User: I want to learn what makes a nanobody better against one particular protein, a sulfurtransferase of the TusA family from Myxococcota. The target, possibly one domain of a longer protein, is MAAHELDCKGLNCPMPIVRLSQAMRRLTAGEVIVIEADDPAFRADLEAWVRRFGHVIETFDAVTDRIVRATVKKS
The nanobody we start from, 114 residues long, is QVQLVESGGGLVQAGGSLRLSCAASGSISDFELVGWYRQAPGKQRELVAAIVPGLKPYYADSVKGRFTLSRDNAKNTVYLQMNSLKPEDTAVYYCNVEADGEYWGQGTQVTVSS

This is the structural model for those sequences.
């Protein structure tokens, strides 16, 4: 169960990743955060960001045609 | 420990330009986020522009096309080029670096007269 959640629906990229980066500072390694977003570029931005910082996308689900939900683990 | 010093603020006529600088005492090449915030009197501090490594720069809608964020790693310096300034850009501008901790500069005043 995620201890942290971010609602980034309505935010244009890269703002969801800006919010995620800021939230990650408050996590320790192994903790997860769940983020929802609906900007079409979100997946690509998230993949680039986790690759750079060594985090892990644990799940990536389509909630609706536009809204996605990702669970991201801090490494 | 990183120390941040902003400079480049001042008084400028509407339509003019300023370049803000944020000099860091430590390397900023390992940052998680570098950004510029501003706070006008009576308003909340707002994020104006930010860089997250690997992503395109973020700009608030109110400044898109007018402000450009850049950095010079050799000088450990981040810049905010502000063009086509408007009176509503009047604020104290703060540099922010998020890395192994959260670091802020002391702020630099930008005043745009009509």
């Amino acid at each position: 169960m995620a201890a942290h959640e971010l609602d980034c629906k309505g935010l244009n990229c890269p703002m969801p990743i800006v919010r995620l980066s800021q939230a990650m500072r408050r996590l320790t390694a192994g903790e997860v955060i769940v983020i929802e977003a609906d900007d079409p570029a979100f997946r690509a931005d998230l993949e680039a960001w986790v690759r750079r910082f060594g985090h892990v996308i644990e799940t990536f689900d389509a909630v609706t045609d536009r809204i996605v939900r990702a669970t991201v683990k801090k490494s | 420990q990183v120390q941040l010093v902003e400079s480049g603020g001042g008084l400028v006529q509407a339509g003019g330009s300023l370049r803000l600088s944020c000099a860091a005492s430590g390397s900023i090449s390992d940052f998680e986020l570098v950004g510029w915030y501003r706070q006008a009197p009576g308003k909340q501090r707002e994020l104006v522009a930010a860089i997250v490594p690997g992503l395109k720069p973020y700009y608030a809608d109110s400044v898109k096309g007018r402000f450009t964020l850049s950095r010079d790693n050799a000088k450990n310096t981040v810049y905010l080029q502000m063009n086509s300034l408007k009176p509503e850009d009047t604020a104290v501008y703060y540099c922010n670096v998020e890395a192994d901790g959260e670091y802020w500069g002391q702020g630099t005043q930008v005043t745009v007269s009509s």
How does it sit on the target?

Model: Numbering each chain sequentially as shown, the binder covers a target helix running from about M15 to R25, the loop residues C13 and P14 just before it, and part of a second helix around D45 to F53. In the binder's CDR1, L33 lies against target V18 and Q22, while E32 rests on target F53. In CDR2, L55 reaches target P14, I17 and D45, Y58 covers target P14 and M15, V52 touches target V18, and P53 meets target R52 and F53. In CDR3, E98 lies along target R25, and the backbone of G101 hydrogen-bonds to that same arginine. Framework residue Y37 hydrogen-bonds to target Q22. All of this, like every outcome we discuss, is estimated from modeled structures and has not been tested experimentally.

User: Start with V52M. Does this replacement give the binder better affinity for the target than the starting design has?

Model: No, about equal affinity is predicted, so the starting design remains the best design so far. V52 touches target V18; M52 touches V18 and also I17. Binder E32 gains a hydrogen bond to target S21 and a salt bridge with target R25. One nonpolar side chain replaces another here, which may be why little changes, though the contacts alone would have suggested some gain.

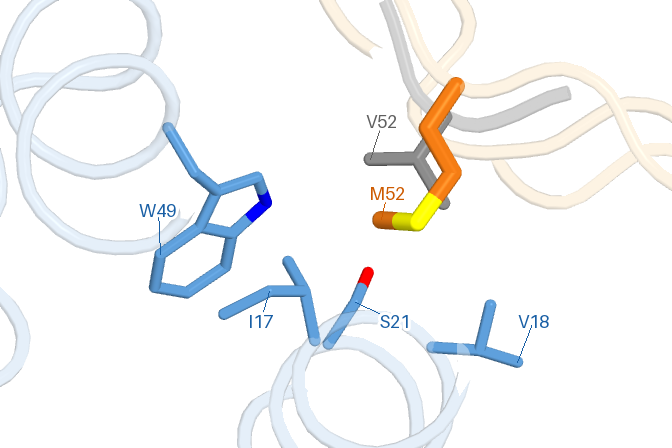
V52M in close-up, with the old side chain in gray, the new one in orange and target residues, including I17 and V18, in blue. Here and below, any dashes link polar atoms that lie close in one sampled model; the text goes by what most predictions agree on, which may be fewer bonds.

User: Next, E98N in CDR3. Is this mutant better, worse or the same as the best design so far?

Model: The same, as predicted, and it isn't carried forward. E98 lies against target R25. N98 still does, and its side chain adds hydrogen bonds to the side chain and backbone of target S21. Elsewhere, binder D30 gains a salt bridge with target R52, E32 a hydrogen bond to S21, and K56 a contact with C13, but G101 loses its backbone hydrogen bond to R25. The polar gains may be offset by that loss and by the missing negative charge beside R25.

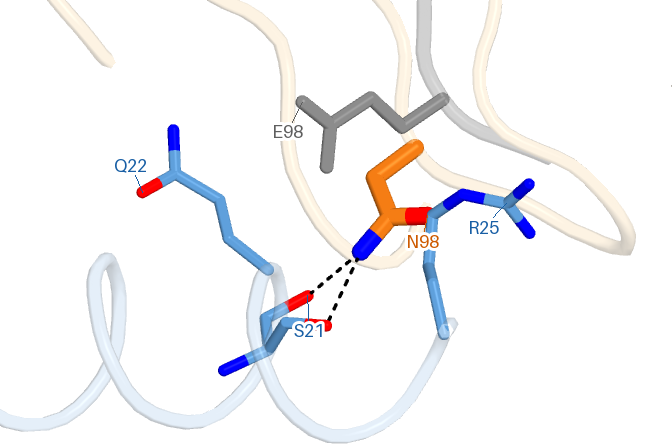
E98N in close-up, with target residues S21, Q22 and R25.

User: Imagine a binder that differs from the best design so far only by L33R+L55I. How would its affinity compare?

Model: Lower affinity is predicted, so neither replacement is kept. L33 sits against target V18 and Q22, and L55 against target P14, I17 and D45. The model gives no trustworthy placement for R33 or I55, so their new contacts can't be read. A charged arginine is probably a poor substitute for leucine beside V18, but the two changes came together and the blame can't be divided.

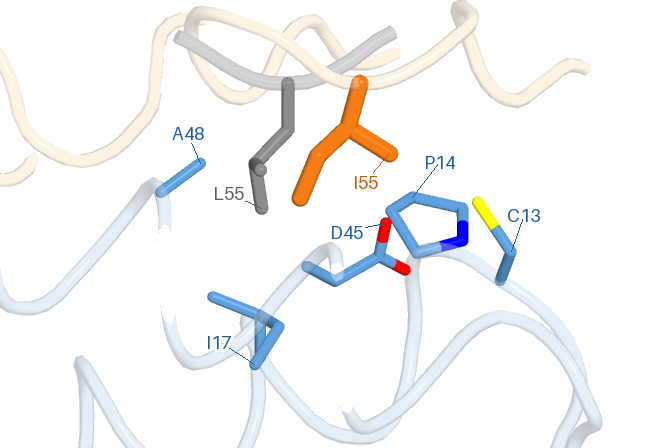
L55I in close-up, with target residues P14, I17 and D45 among those drawn.

User: Now L55Q by itself. Does this mutant hold on to the target more tightly?

Model: Seemingly not; its predicted grip loosens, and L55 stays. This time the replacement stands alone, so the loss belongs to position 55. The leucine touches target P14, I17 and D45, while Q55 has no reliable modeled position. A likely reason is polarity: glutamine's amide is less at home than leucine's hydrocarbon chain next to P14 and I17.

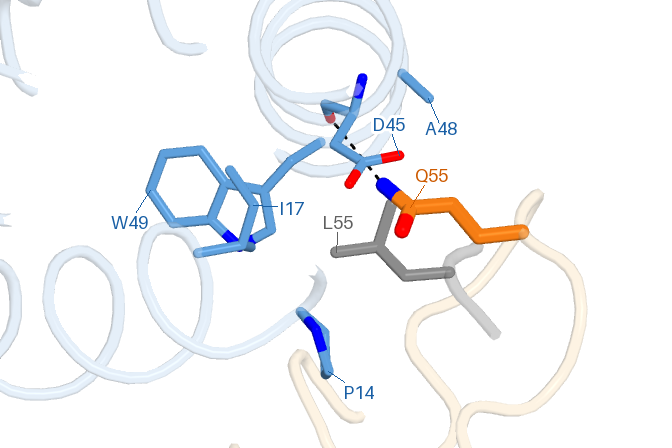
L55Q in close-up, with target residues P14, I17 and D45 among those drawn.

User: Would the binder bind better or worse after K56F+Y58D?

Model: Worse, according to the prediction, and the best design so far is unchanged. K56 only grazes target P14, whereas Y58 lies over target P14 and M15. Neither new side chain is placed with confidence. Aspartate swaps a broad aromatic ring for a small charged group beside two nonpolar residues, which may hurt, but K56F could also contribute.

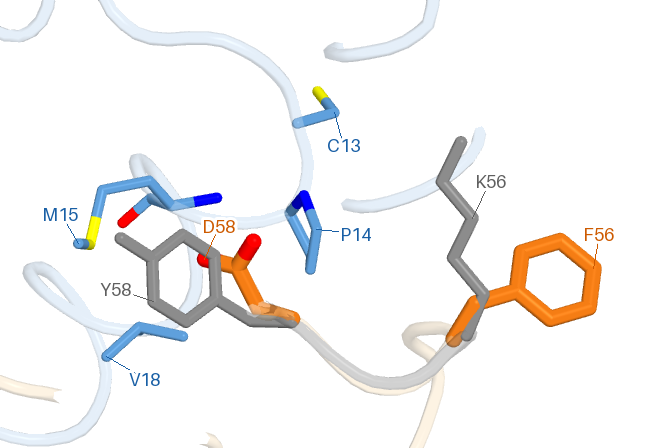
Y58D and K56F laid onto the earlier design's pose, with target residues C13, P14, M15 and V18.

User: Explain briefly how L33F+G101Q changes binding.

Model: It boosts predicted binding by a large margin, and both replacements are carried forward. L33 touches target V18 and Q22; F33 touches V18 and M15. G101 gives up its backbone hydrogen bond to target R25, and Q101 makes no steady contact. The whole binder also shifts: D30 now pairs with R25 through both a salt bridge and a backbone hydrogen bond, and E32 reaches S21. Some CDR2 contacts disappear, including L55 with P14. The larger nonpolar ring at 33 may help, but the shift and the pairing make it impossible to credit one replacement.

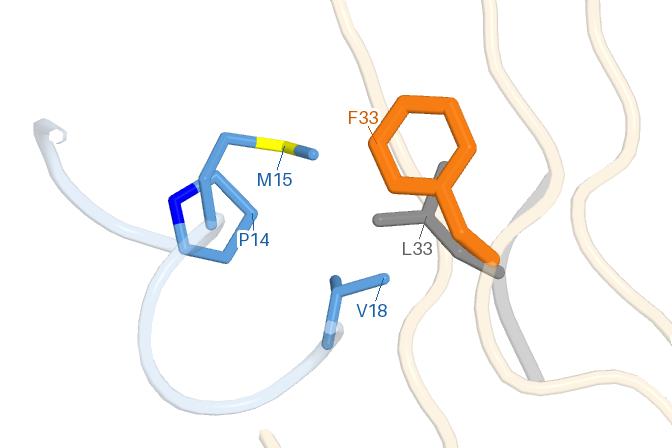
L33F, with the old binder laid onto the new pose, and target residues P14, M15 and V18.

User: From that new base, does E32T+G54W+E98Y give better affinity?

Model: No, poorer affinity is predicted, and all three are dropped. In the new pose E32 touches target S21, Q22 and R25 and forms a salt bridge with R25. T32 keeps S21 and hydrogen-bonds to Q22, but has no charge to offer R25. W54 spreads over target I17, V18, A48, W49, R52 and F53, where G54 barely reaches, and Y98 covers M15, V18 and Q22. More contact therefore doesn't mean a better prediction. Losing the salt bridge is one possible cause; the trial can't separate the three.

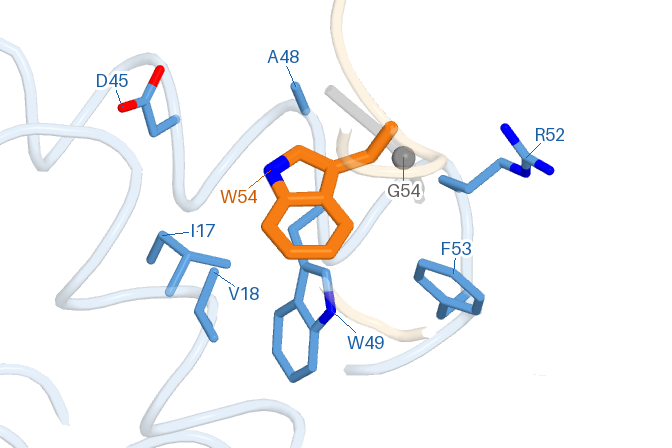
G54W in close-up, with target residues including I17, V18, W49 and F53.

User: And E32D+Y58H: better, worse or the same as the best design so far?

Model: Better, as predicted, so both replacements join the design. D32 keeps the negative charge, the salt bridge with target R25 and the contacts with S21 and Q22, and it adds a hydrogen bond to S21. H58 still covers target P14 but loses C13, and binder L47 loses its contact with P14. The shorter acid may suit this polar spot, though the pair was not separated.

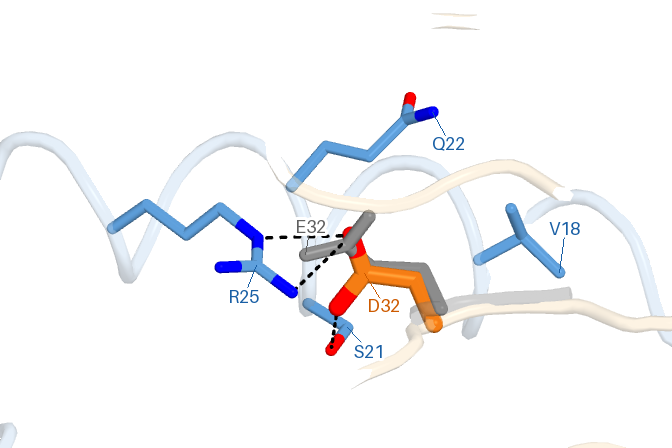
E32D in close-up, with target residues V18, S21, Q22 and R25.

User: Suppose the only difference is now F33M. How would its affinity compare?

Model: Higher affinity is predicted, and M33 is carried forward. Here the gain belongs to a single replacement. M33 touches the same target residues as F33, M15 and V18, while binder L47 regains P14 and H58 regains C13. Methionine is nonpolar like phenylalanine but slimmer and more flexible, which perhaps lets neighboring residues settle closer.

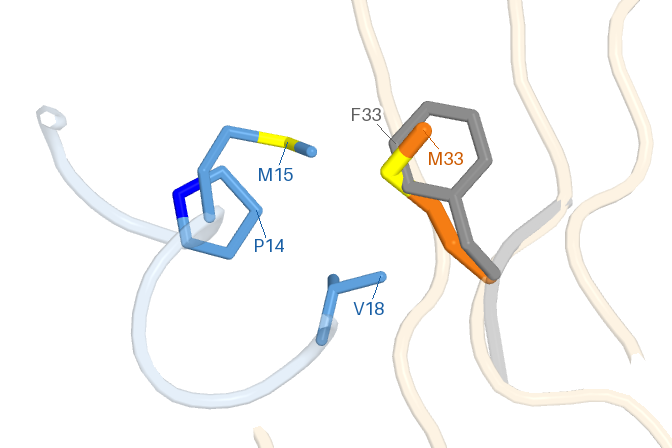
F33M in close-up, with target residues P14, M15 and V18.

User: Back to position 55. Does the L55A mutant hold on more tightly?

Model: Seemingly not; its predicted grip loosens greatly, and L55 stays. In the current pose L55 touches target I17, D45 and W49. A55 has no dependable modeled placement. Alanine is nonpolar too, so size is the likelier problem: its single methyl group can't fill the space that leucine occupies.

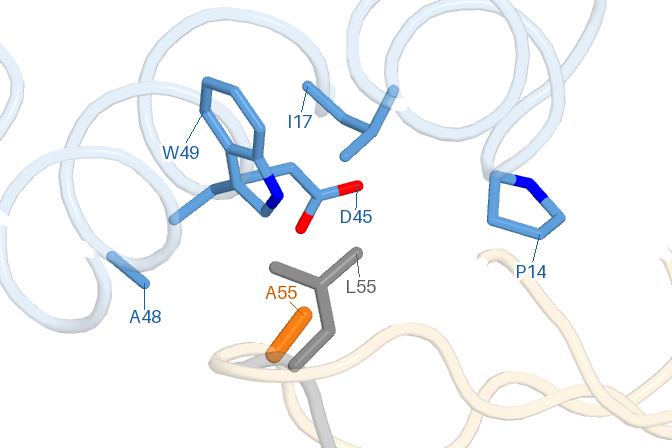
L55A in close-up, with target residues including I17, D45 and W49.

User: Would binding be better or worse after H58Y+E98R+Q101G?

Model: Better, by prediction, and all three are kept, which restores the starting residues at 58 and 101. Y58 covers the same target residues as H58, C13 and P14. E98 touches target V18 and hydrogen-bonds to Q22; R98 gives up that bond and lies against M15 and V18. G101 just grazes Q22, and the backbone of neighboring A99 now hydrogen-bonds to Q22. Arginine's long hydrocarbon stretch may suit M15 and V18, but the gain is shared by three changes.

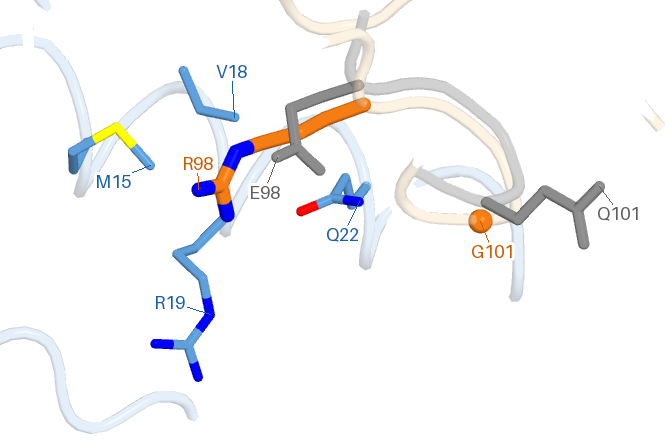
E98R and Q101G in close-up, with target residues M15, V18, R19 and Q22.

User: What does F31Y+L55F do to binding?

Model: It erodes predicted binding badly, and neither is kept. The contacts don't explain why. Y31 only grazes target R25, just as F31 does, and F55 touches the same I17, D45 and W49 as L55. The one listed loss is binder P53's contact with target F53. Perhaps the bulkier ring at 55 fits less comfortably, but that remains a guess.

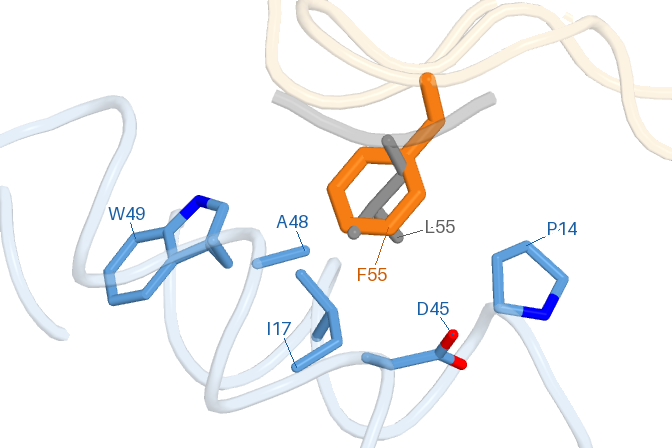
L55F in close-up, with target residues including I17, D45 and W49.

User: Does D32T+L55M+A99P give better affinity than the best design so far?

Model: No, much poorer affinity is predicted, and the design stays as it was. D32 holds target S21, Q22 and R25, L55 holds I17, D45 and W49, and A99 hydrogen-bonds to Q22 through its backbone. None of the three new residues is placed reliably. Threonine can't supply the charge that pairs with R25, which may be part of the loss, but the trial doesn't apportion it.

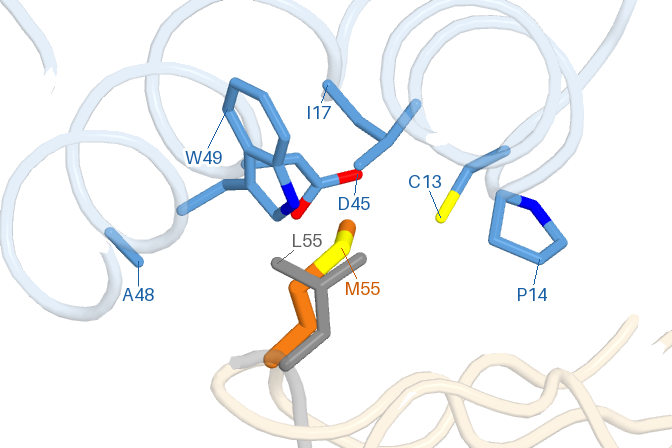
L55M in close-up, with target residues including I17, D45 and W49.

User: Is the D32Y+L55Y mutant better, worse or the same?

Model: Worse, and by a wide margin in the prediction, so both original residues stay. The same two anchors change at once: D32 with its salt bridge to target R25, and L55 against target I17, D45 and W49. Neither tyrosine has a trustworthy position. Tyrosine is normally uncharged, so the pairing with R25 is probably lost, though position 55 may matter as much.

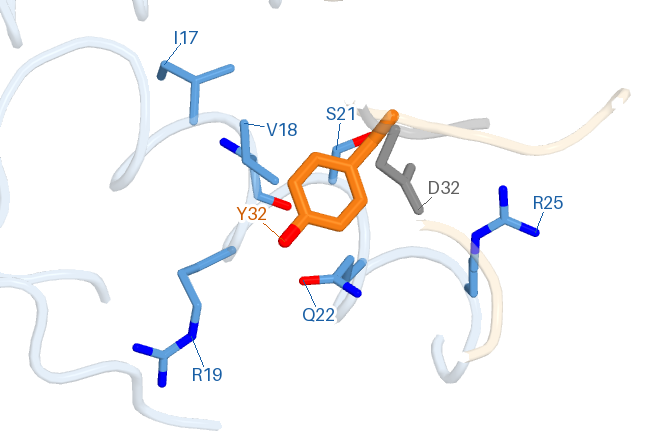
D32Y laid onto the earlier design's pose, with target residues including S21, Q22 and R25.

User: Picture the best design so far with P53A+G101N. How does its affinity compare?

Model: Lower affinity is predicted, and neither replacement is kept. P53 sits against target F53, while A53 only brushes F53 and W49. N101 grazes target Q22 much as G101 does. The smaller nonpolar surface at 53 is a plausible reason, but G101N can't be ruled out.

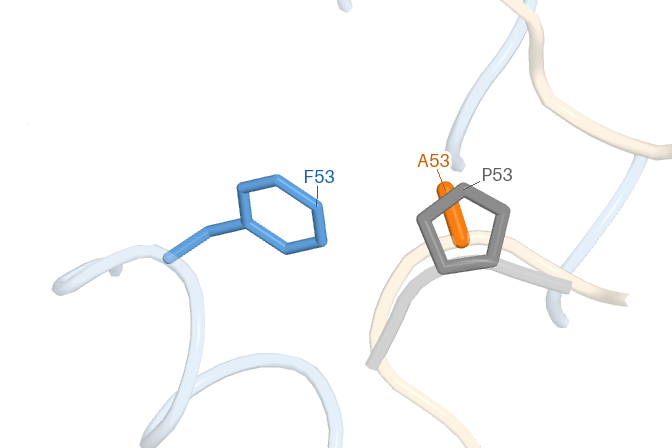
P53A in close-up, with target residue F53.

User: Does R98H tighten the hold on the target?

Model: Seemingly not; the predicted grip loosens, and R98 stays. This is a single replacement. R98 lies against target M15 and V18. H98 keeps V18, loses M15, and gains both contact and a hydrogen bond with Q22. The shorter side chain's loss of M15 may outweigh the new bond.

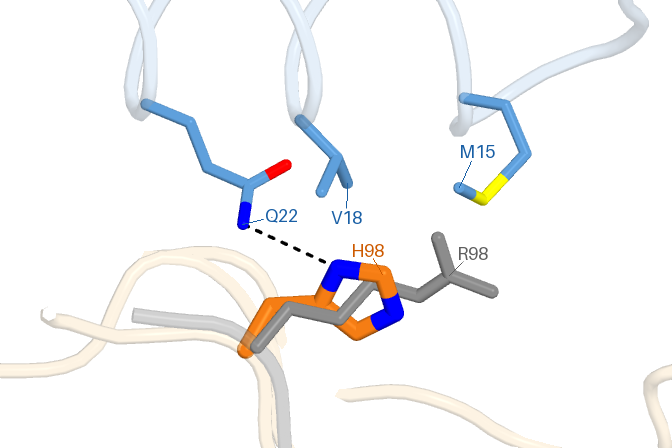
R98H in close-up, with target residues M15, V18 and Q22.

User: And Y58F: would the binder bind better or worse?

Model: Neither; binding is predicted to be similar, so Y58 stays. Both residues cover target C13 and P14. Only the hydroxyl group differs, and it seems to add little here.

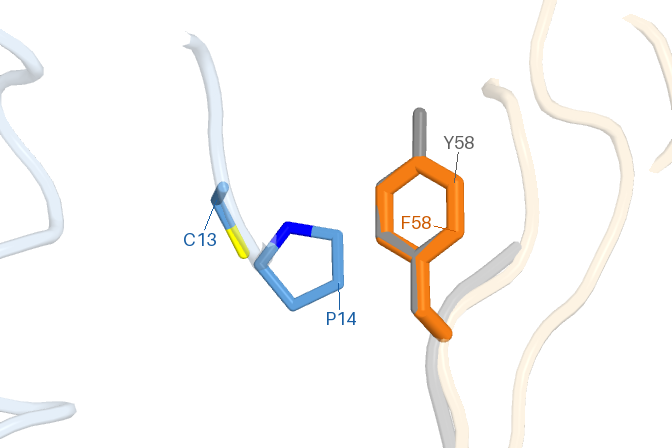
Y58F in close-up, with target residues C13 and P14.

User: So which design comes out on top?

Model: The one carrying E32D, L33M and E98R relative to the start, predicted to bind far better than the starting design. Its sequence is QVQLVESGGGLVQAGGSLRLSCAASGSISDFDMVGWYRQAPGKQRELVAAIVPGLKPYYADSVKGRFTLSRDNAKNTVYLQMNSLKPEDTAVYYCNVRADGEYWGQGTQVTVSS

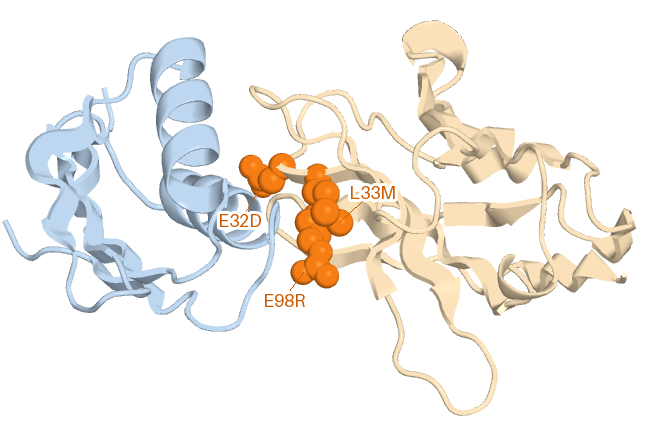
The whole final complex, with the target in pale blue, the binder in pale orange and the side chains that differ from the start as orange spheres.

User: What, then, does this target want from a binder?

Model: The predictions favor a nonpolar center with charge at its edge.

At 55, keep leucine against target I17, D45 and W49. Alanine and glutamine each lose on their own; isoleucine, phenylalanine, methionine and tyrosine appear only in losing combinations, so the case against them is less certain.

At 33, facing target V18, choose a nonpolar side chain. Methionine beats phenylalanine directly, while arginine fares poorly alongside another change.

At 32, keep an acid for target R25 and S21. Aspartate arrives in a winning pair, and threonine and tyrosine only in losing groups. D30 also pairs with R25, but is never varied.

At 98, arginine along target M15 and V18 beats histidine directly; its advantage over glutamate is not isolated.

At 58, an aromatic ring suits target C13 and P14: tyrosine and phenylalanine are equivalent, histidine is tolerated in a winning pair, and aspartate belongs to a losing one.

Proline at 53, against target F53, and alanine at 99, with its backbone bond to Q22, look worth keeping, though neither was tested alone. Position 52 accepted valine or methionine equally in the starting design.

Above all, avoid trimming or adding polarity at 55, and don't judge a replacement by its number of contacts: some mutants keep or gain contacts and are still predicted to bind worse.